Q: The target is a cupin domain-containing protein from an unclassified Bradyrhizobium: MQQAVRDSSRIYEVERRSYYAARPGFRIAEMQISPTQCVPWHHHNEVQDTFYVISGKIRVTTRDPDEEVCLSVGQTYAVRPGRPHRVTNAGDSSAVFLVLQGLGDYDFVGLS

The starting binder is a 112-residue nanobody: EVQLVESGGGLVQAGGSLRLSCVASGITSGEWNGAWYRQPPGNERDWVATILGGNTDYADSVKGRFTVSRDNAKNTLYLQMNSLEPEDTATYYCWDVEPQIWGQGTLVTVSS

Folding the sequences together gives this model.
Amino acid sequence: MQQAVRDSSRIYEVERRSYYAARPGFRIAEMQISPTQCVPWHHHNEVQDTFYVISGKIRVTTRDPDEEVCLSVGQTYAVRPGRPHRVTNAGDSSAVFLVLQGLGDYDFVGLS
Amino acid sequence: EVQLVESGGGLVQAGGSLRLSCVASGITSGEWNGAWYRQPPGNERDWVATILGGNTDYADSVKGRFTVSRDNAKNTLYLQMNSLEPEDTATYYCWDVEPQIWGQGTLVTVSS
């Protein structure tokens, strides 16, 4: 891969992503994923991910320790910095959720 | 290698105008969600303006005088600075949400 991509859709596809806030050290994104789309396995070196489900259902799968949490509307889950995780759609329709990311510099460290 | 390169800085008389450009290289095009910051001599880097999706926002000290805009096809972020004041003297940096990186800076000096 010779060039980085500005749009994270080159790393993984989503139906929609938008930002409510983005500053160095903090961002709030809204994401929409189809039943077959996912945020692949990754971790963040500095930021915590905090998920809040707006509609549909998502599944957050983690390592260190291995856990699987299904979230429905209004439910939240936080993944500490450094903890590998993946987000999949747990339903049969599009899921919409917020990802609050901070505090710290955002990165996306993919896993094999 | 991803780089943001600012240009358009220089010496200008108070009341004058400058247009800063920030060109992203080493990255494919996409919707630029980003910001301008400035670092006055001997001070911390301060937020100036943000463009996220269709929304713009400005620090109170520049509101009405500065305008942030972008050309996503050219991977370029702009800052139009009007009615410049000596207090606007600073190194101006652009910042990109995805990937999260800083430009190298361009010096703006506003003489009285």

Where do they meet?

A: Every structure and binding outcome here is computed, not measured. Numbering sequentially along each chain, the binder's CDR1 lies against target Val5, Arg6 and Tyr19, and CDR2 against the strand carrying Tyr19. CDR3 spans target Arg6, Tyr19, Ala22 through Pro24, Arg27 and Tyr106.

Q: Is E98Y an improvement or a regression?

A: A predicted regression. The binder's Glu98, in CDR3, forms a salt bridge with target Arg27 and hydrogen bonds with Tyr19 and the Ser8 backbone. The tyrosine candidate cannot be placed reliably, perhaps because the negative charge is gone.

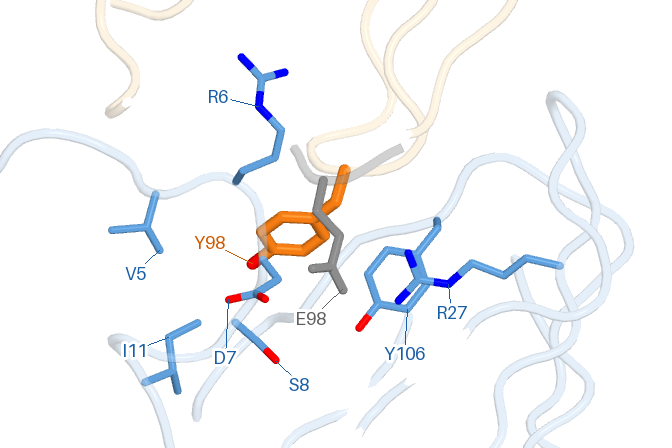
E98Y, with the old side chain gray, the new one orange, and target residues including Arg6, Ser8 and Arg27 blue. Dashes in these pictures mark polar contacts in a single prediction; the text follows the consensus of the predictions, so the two can differ.

Q: Would T50V+W95Y improve our hit?

A: No, it models as a setback. Binder Thr50 only grazes target Arg23, while Trp95 rests against Ala22, Arg23 and Pro24. No dependable pose emerges, and neither mutation can be blamed alone.

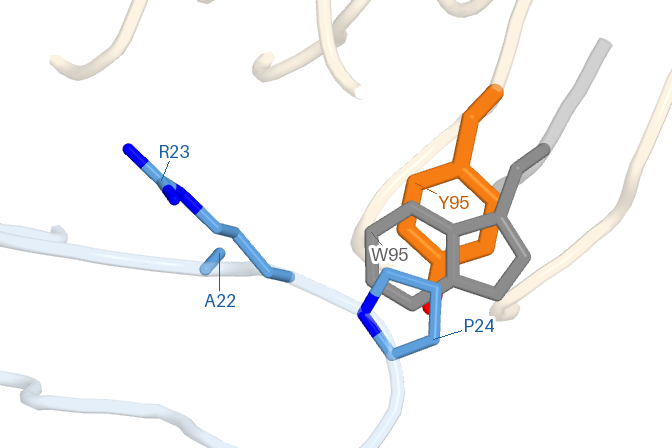
W95Y beside target Ala22, Arg23 and Pro24.

Q: Does the binder attach better after Q100L?

A: No, it is predicted to attach less well. Gln100 in CDR3 lies against target Tyr106. Leucine removes the polar amide and leaves the binding geometry uncertain.

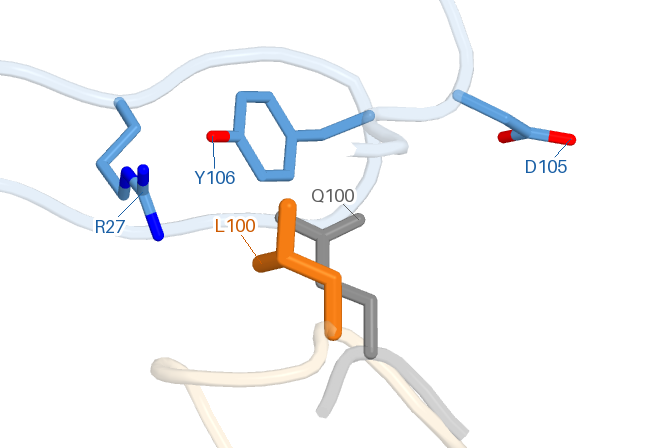
Q100L with target Arg27, Asp105 and Tyr106.

Q: Suppose someone swaps in W95V. Is that an upgrade?

A: No, a large computed downgrade, with no trustworthy pose. Valine probably cannot cover target Ala22 through Pro24 as tryptophan's broad ring does.

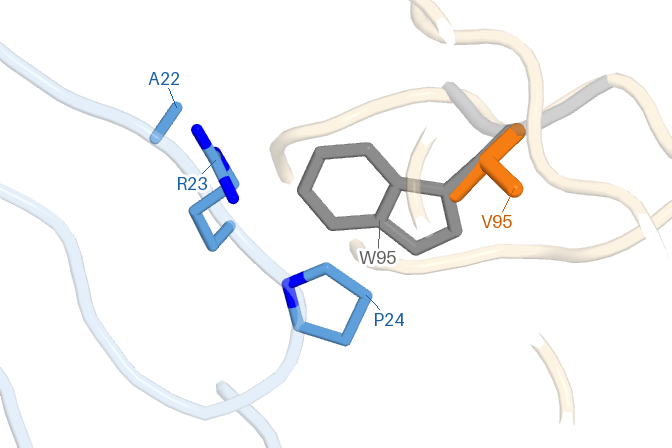
W95V laid onto the earlier pose, beside target Ala22, Arg23 and Pro24.

Q: Is the Q100F candidate a weaker or stronger partner?

A: Weaker, the prediction suggests, and its placement is unsettled. Phenylalanine might seem to suit target Tyr106, but like leucine it lacks a hydrogen-bonding side chain, which this position may need.

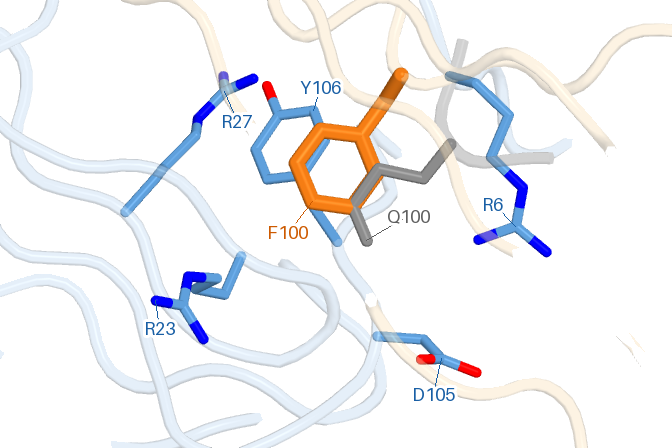
Q100F near target Arg23, Asp105 and Tyr106.

Q: Does T28P+L52T bring improvement or regression?

A: Regression, as modelled. Binder Thr28 only brushes target Arg6 and Arg10, whereas Leu52 nestles against Tyr19, Ala21 and Ala22. Lost hydrophobic packing or a stiffened CDR1 could be responsible; there is no reliable pose to consult.

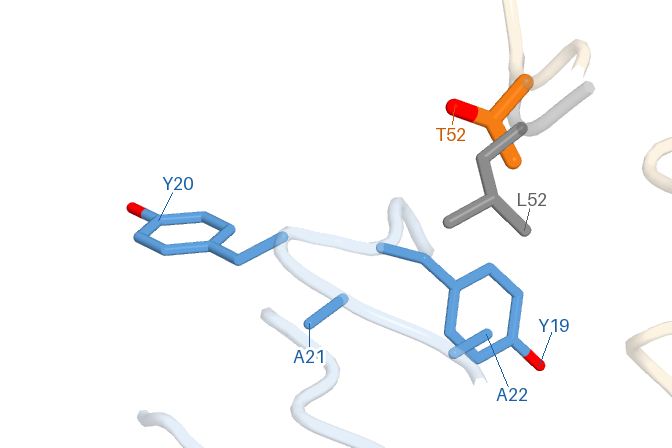
L52T beside target Tyr19 through Ala22.

Q: Would switching to N33D+E98D improve our hit?

A: Yes, a predicted improvement, making it the current lead. The shorter Asp98 keeps the salt bridge to target Arg27 and hydrogen bonds with Ser8 and Tyr19, while Asp33 hardly reaches Tyr19. The pose shifts: binder Pro99 meets target Arg6 as Trp32 and Asp96 release it. The two mutations' contributions cannot be separated.

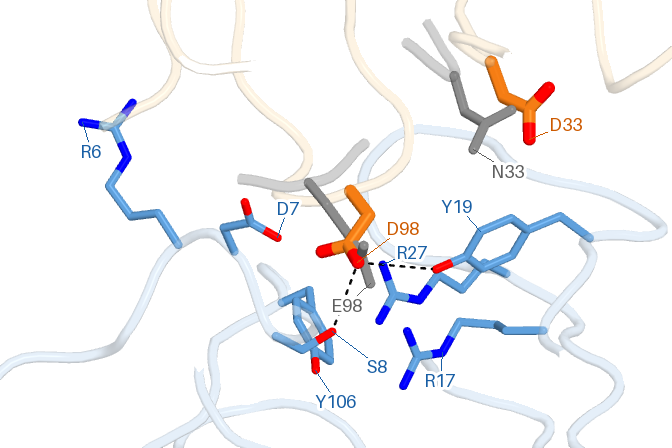
N33D+E98D with target Ser8, Arg17, Tyr19 and Arg27.

Q: Does it attach better with G26S+Q100Y added?

A: Yes, better in the prediction, and both carry forward. Binder Ser26 merely skims target Arg10. Tyr100 keeps glutamine's contacts with target Gly25 and Tyr106, adds packing against Arg6, Pro24 and Asp105, and hydrogen bonds with Asp105 and the Arg6 backbone.

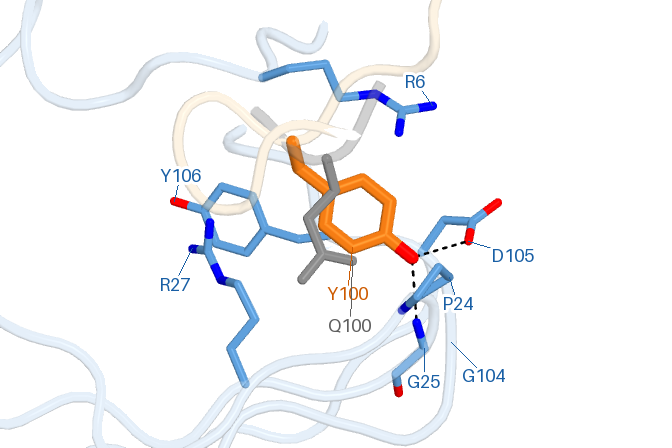
Q100Y among target Arg6, Pro24, Gly25, Asp105 and Tyr106.

Q: Suppose Y100Q restores the glutamine. An upgrade?

A: No, a modelled downgrade. Gln100 holds target Gly25 and Tyr106 but gives up Arg6, Pro24 and Asp105, and binder Asp98 loses a salt bridge to target Arg17. With Ser26 unchanged, tyrosine is the better fit in this setting and stays.

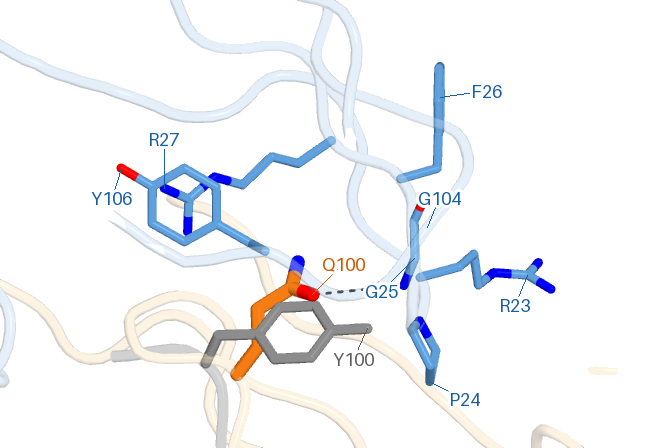
Y100Q near target Pro24, Gly25 and Tyr106.

Q: Does I27P make a weaker or stronger partner?

A: Stronger, by prediction, and it becomes the current lead. Binder Ile27 has no stable contact by now. Pro27 lies against target Gln3 and Val5 and forms a backbone hydrogen bond with Arg6. The pose shifts, bringing binder Val2 and Ala24 onto Arg6, and Ser25 to Gln3. Proline may hold CDR1 in a shape matching this target loop.

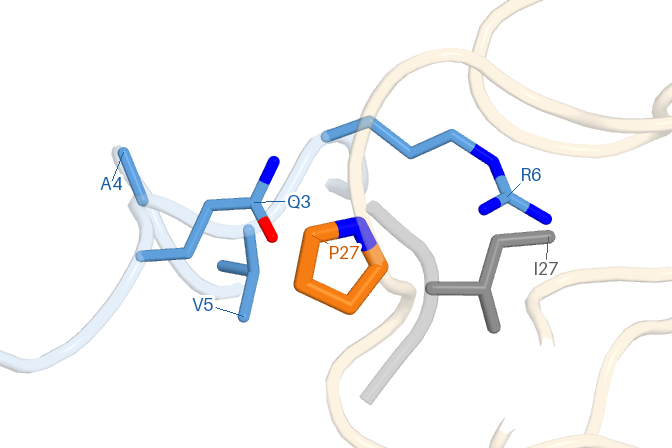
I27P beside target Gln3 through Arg6.

Q: Is S29N+L52V an improvement or a regression over the current lead?

A: Neither; it is predicted to perform on par and is not kept. Asn29 loses serine's contacts with target Val5, Asp7 and Ser9, and Val52 retains Tyr19 and Ala21 but not Ala22. Binder Asp98 regains target Tyr19, possibly compensating.

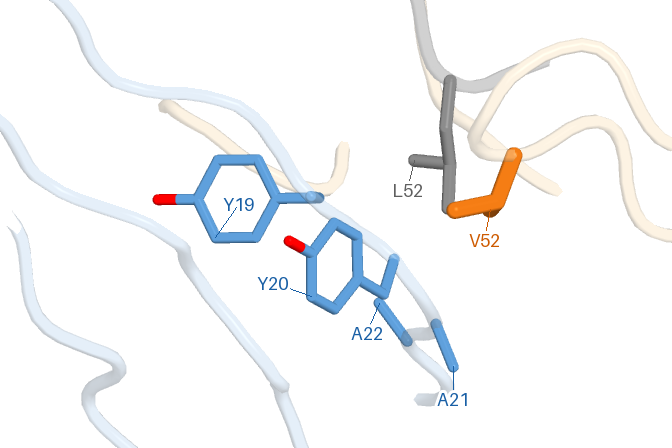
L52V beside target Tyr19 through Ala22.

Q: Would S29N+V97I improve our hit?

A: No, a large predicted setback. Asn29 again loses serine's contacts, and binder Val2, Ala24 and Ser25 leave the target's N-terminal loop. Ile97 keeps valine's packing with target Tyr19 and Ala22 and its backbone bond to Arg27. Its extra bulk is a suspect, though not isolated here.

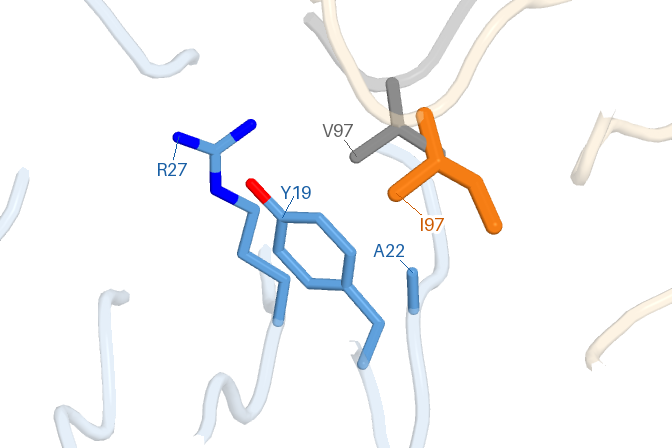
V97I with target Tyr19, Ala22 and Arg27.

Q: After P99F, does the binder attach better?

A: No, it is expected to attach far less well. Pro99 sits against target Arg6; phenylalanine meets Asp7 instead, and binder Val2, Ala24 and Ser25 again disengage. Proline's compact, rigid ring may help seat that target loop.

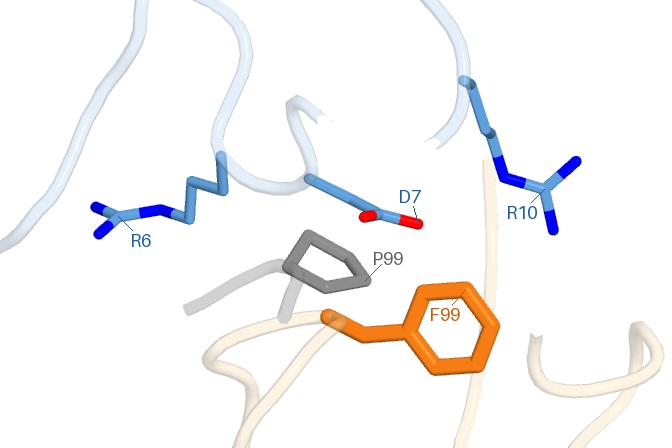
P99F near target Arg6, Asp7 and Arg10.

Q: Suppose Y100Q goes into the current lead, which now has Pro27. An upgrade?

A: Yes, a computed upgrade, and it is kept. Gln100 gives up target Pro24 and Asp105 but hydrogen bonds with the backbones of Arg23 and Gly25. Binder Thr28, Asp96 and Asp98 gain contacts with target Asp7, Arg6 and Tyr19, respectively. In the shifted pose tyrosine already lacks its Arg6 contacts, which may explain the reversal.

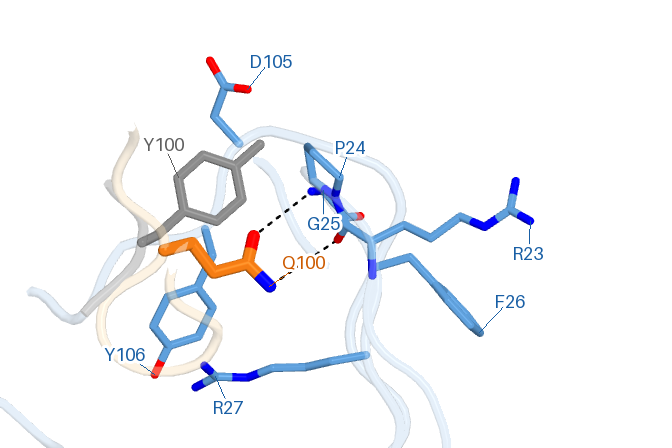
Y100Q among target Arg23, Gly25, Asp105 and Tyr106.

Q: Is the V97F candidate weaker or stronger?

A: Weaker, as modelled. Phe97 keeps valine's contacts, but binder Asp33, Leu52 and Gln100 lose target Tyr19, Ala21 and Arg23, respectively. As with isoleucine, added bulk may disturb the surrounding fit.

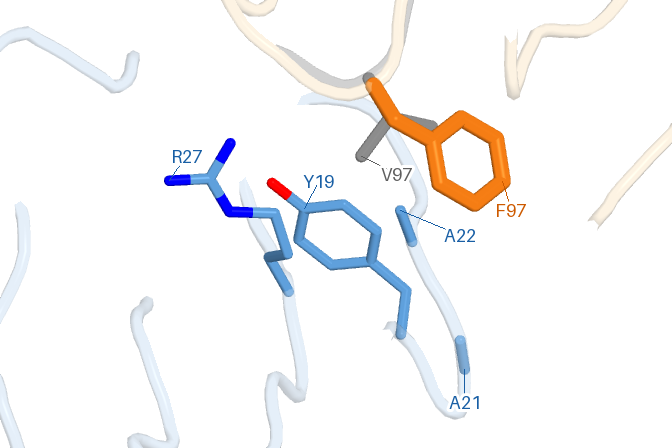
V97F with target Tyr19, Ala21, Ala22 and Arg27.

Q: And D96S, improvement or regression?

A: A large predicted regression. Asp96 forms a salt bridge with target Arg6, whereas neutral serine finds no lasting partner. Binder Val2 and Ser26 also lose Arg6, and Pro27 loses Val5, suggesting that the charge helps anchor this target loop.

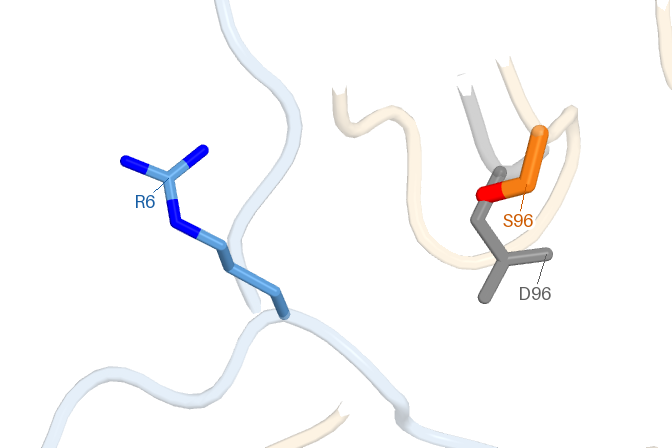
D96S beside target Arg6.

Q: Would W32Q+D98T improve our hit?

A: No, a large setback is predicted. Gln32 loses tryptophan's packing against target Arg6. Thr98 hydrogen bonds with target Tyr19 and Arg27 but forfeits the salt bridge and the Ser8 contacts. The pose shifts, costing further contacts at target Val5 and Arg6. Either mutation could be responsible.

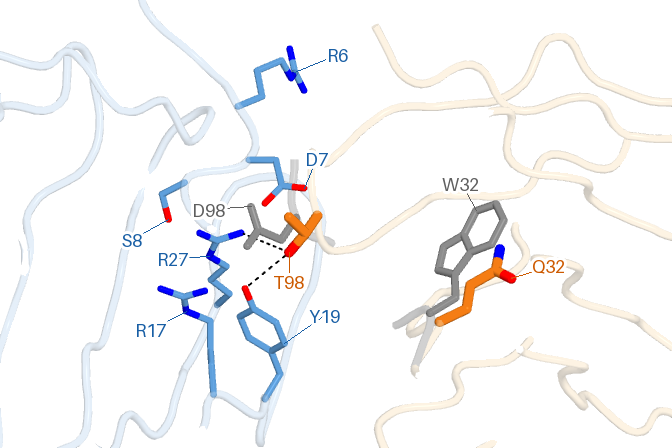
W32Q+D98T with target Arg6, Ser8, Tyr19 and Arg27.

Q: Which design comes out best overall?

A: The one carrying G26S+I27P+N33D+E98D, predicted to bind far better than the start, with a confidently modelled interface: EVQLVESGGGLVQAGGSLRLSCVASSPTSGEWDGAWYRQPPGNERDWVATILGGNTDYADSVKGRFTVSRDNAKNTLYLQMNSLEPEDTATYYCWDVDPQIWGQGTLVTVSS

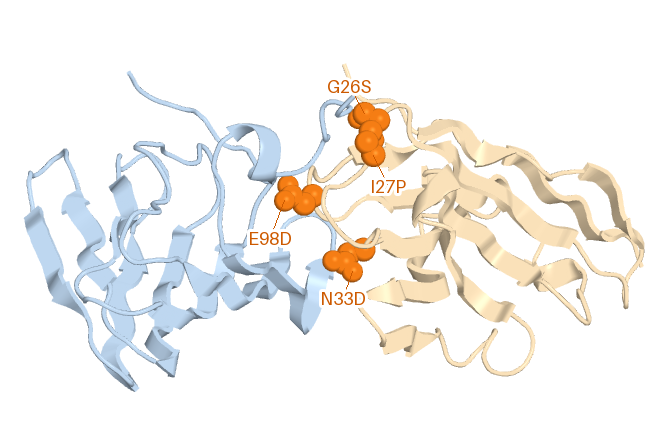
The final complex, with the target pale blue, the binder pale orange, and side chains that differ from the start as orange spheres.

Q: What does this target want from a binder?

A: The predictions favor acidic side chains facing its arginines: binder Asp96 for target Arg6, and Asp98 for Arg27. They also favor Pro27 and Pro99 along the target's N-terminal loop, where binder Trp32 packs and Ser29 hydrogen bonds. Across target Tyr19 through Pro24, they favor hydrophobic cover from a broad Trp95, a compact Val97 and an aliphatic residue such as Leu52.

At binder position 100 they prefer a side chain that can hydrogen bond, glutamine or tyrosine depending on the pose, so a rejected mutation can merit another look after a shift. They argue against removing either acid, shrinking Trp95, enlarging Val97 or Pro99, and making position 100 purely hydrophobic.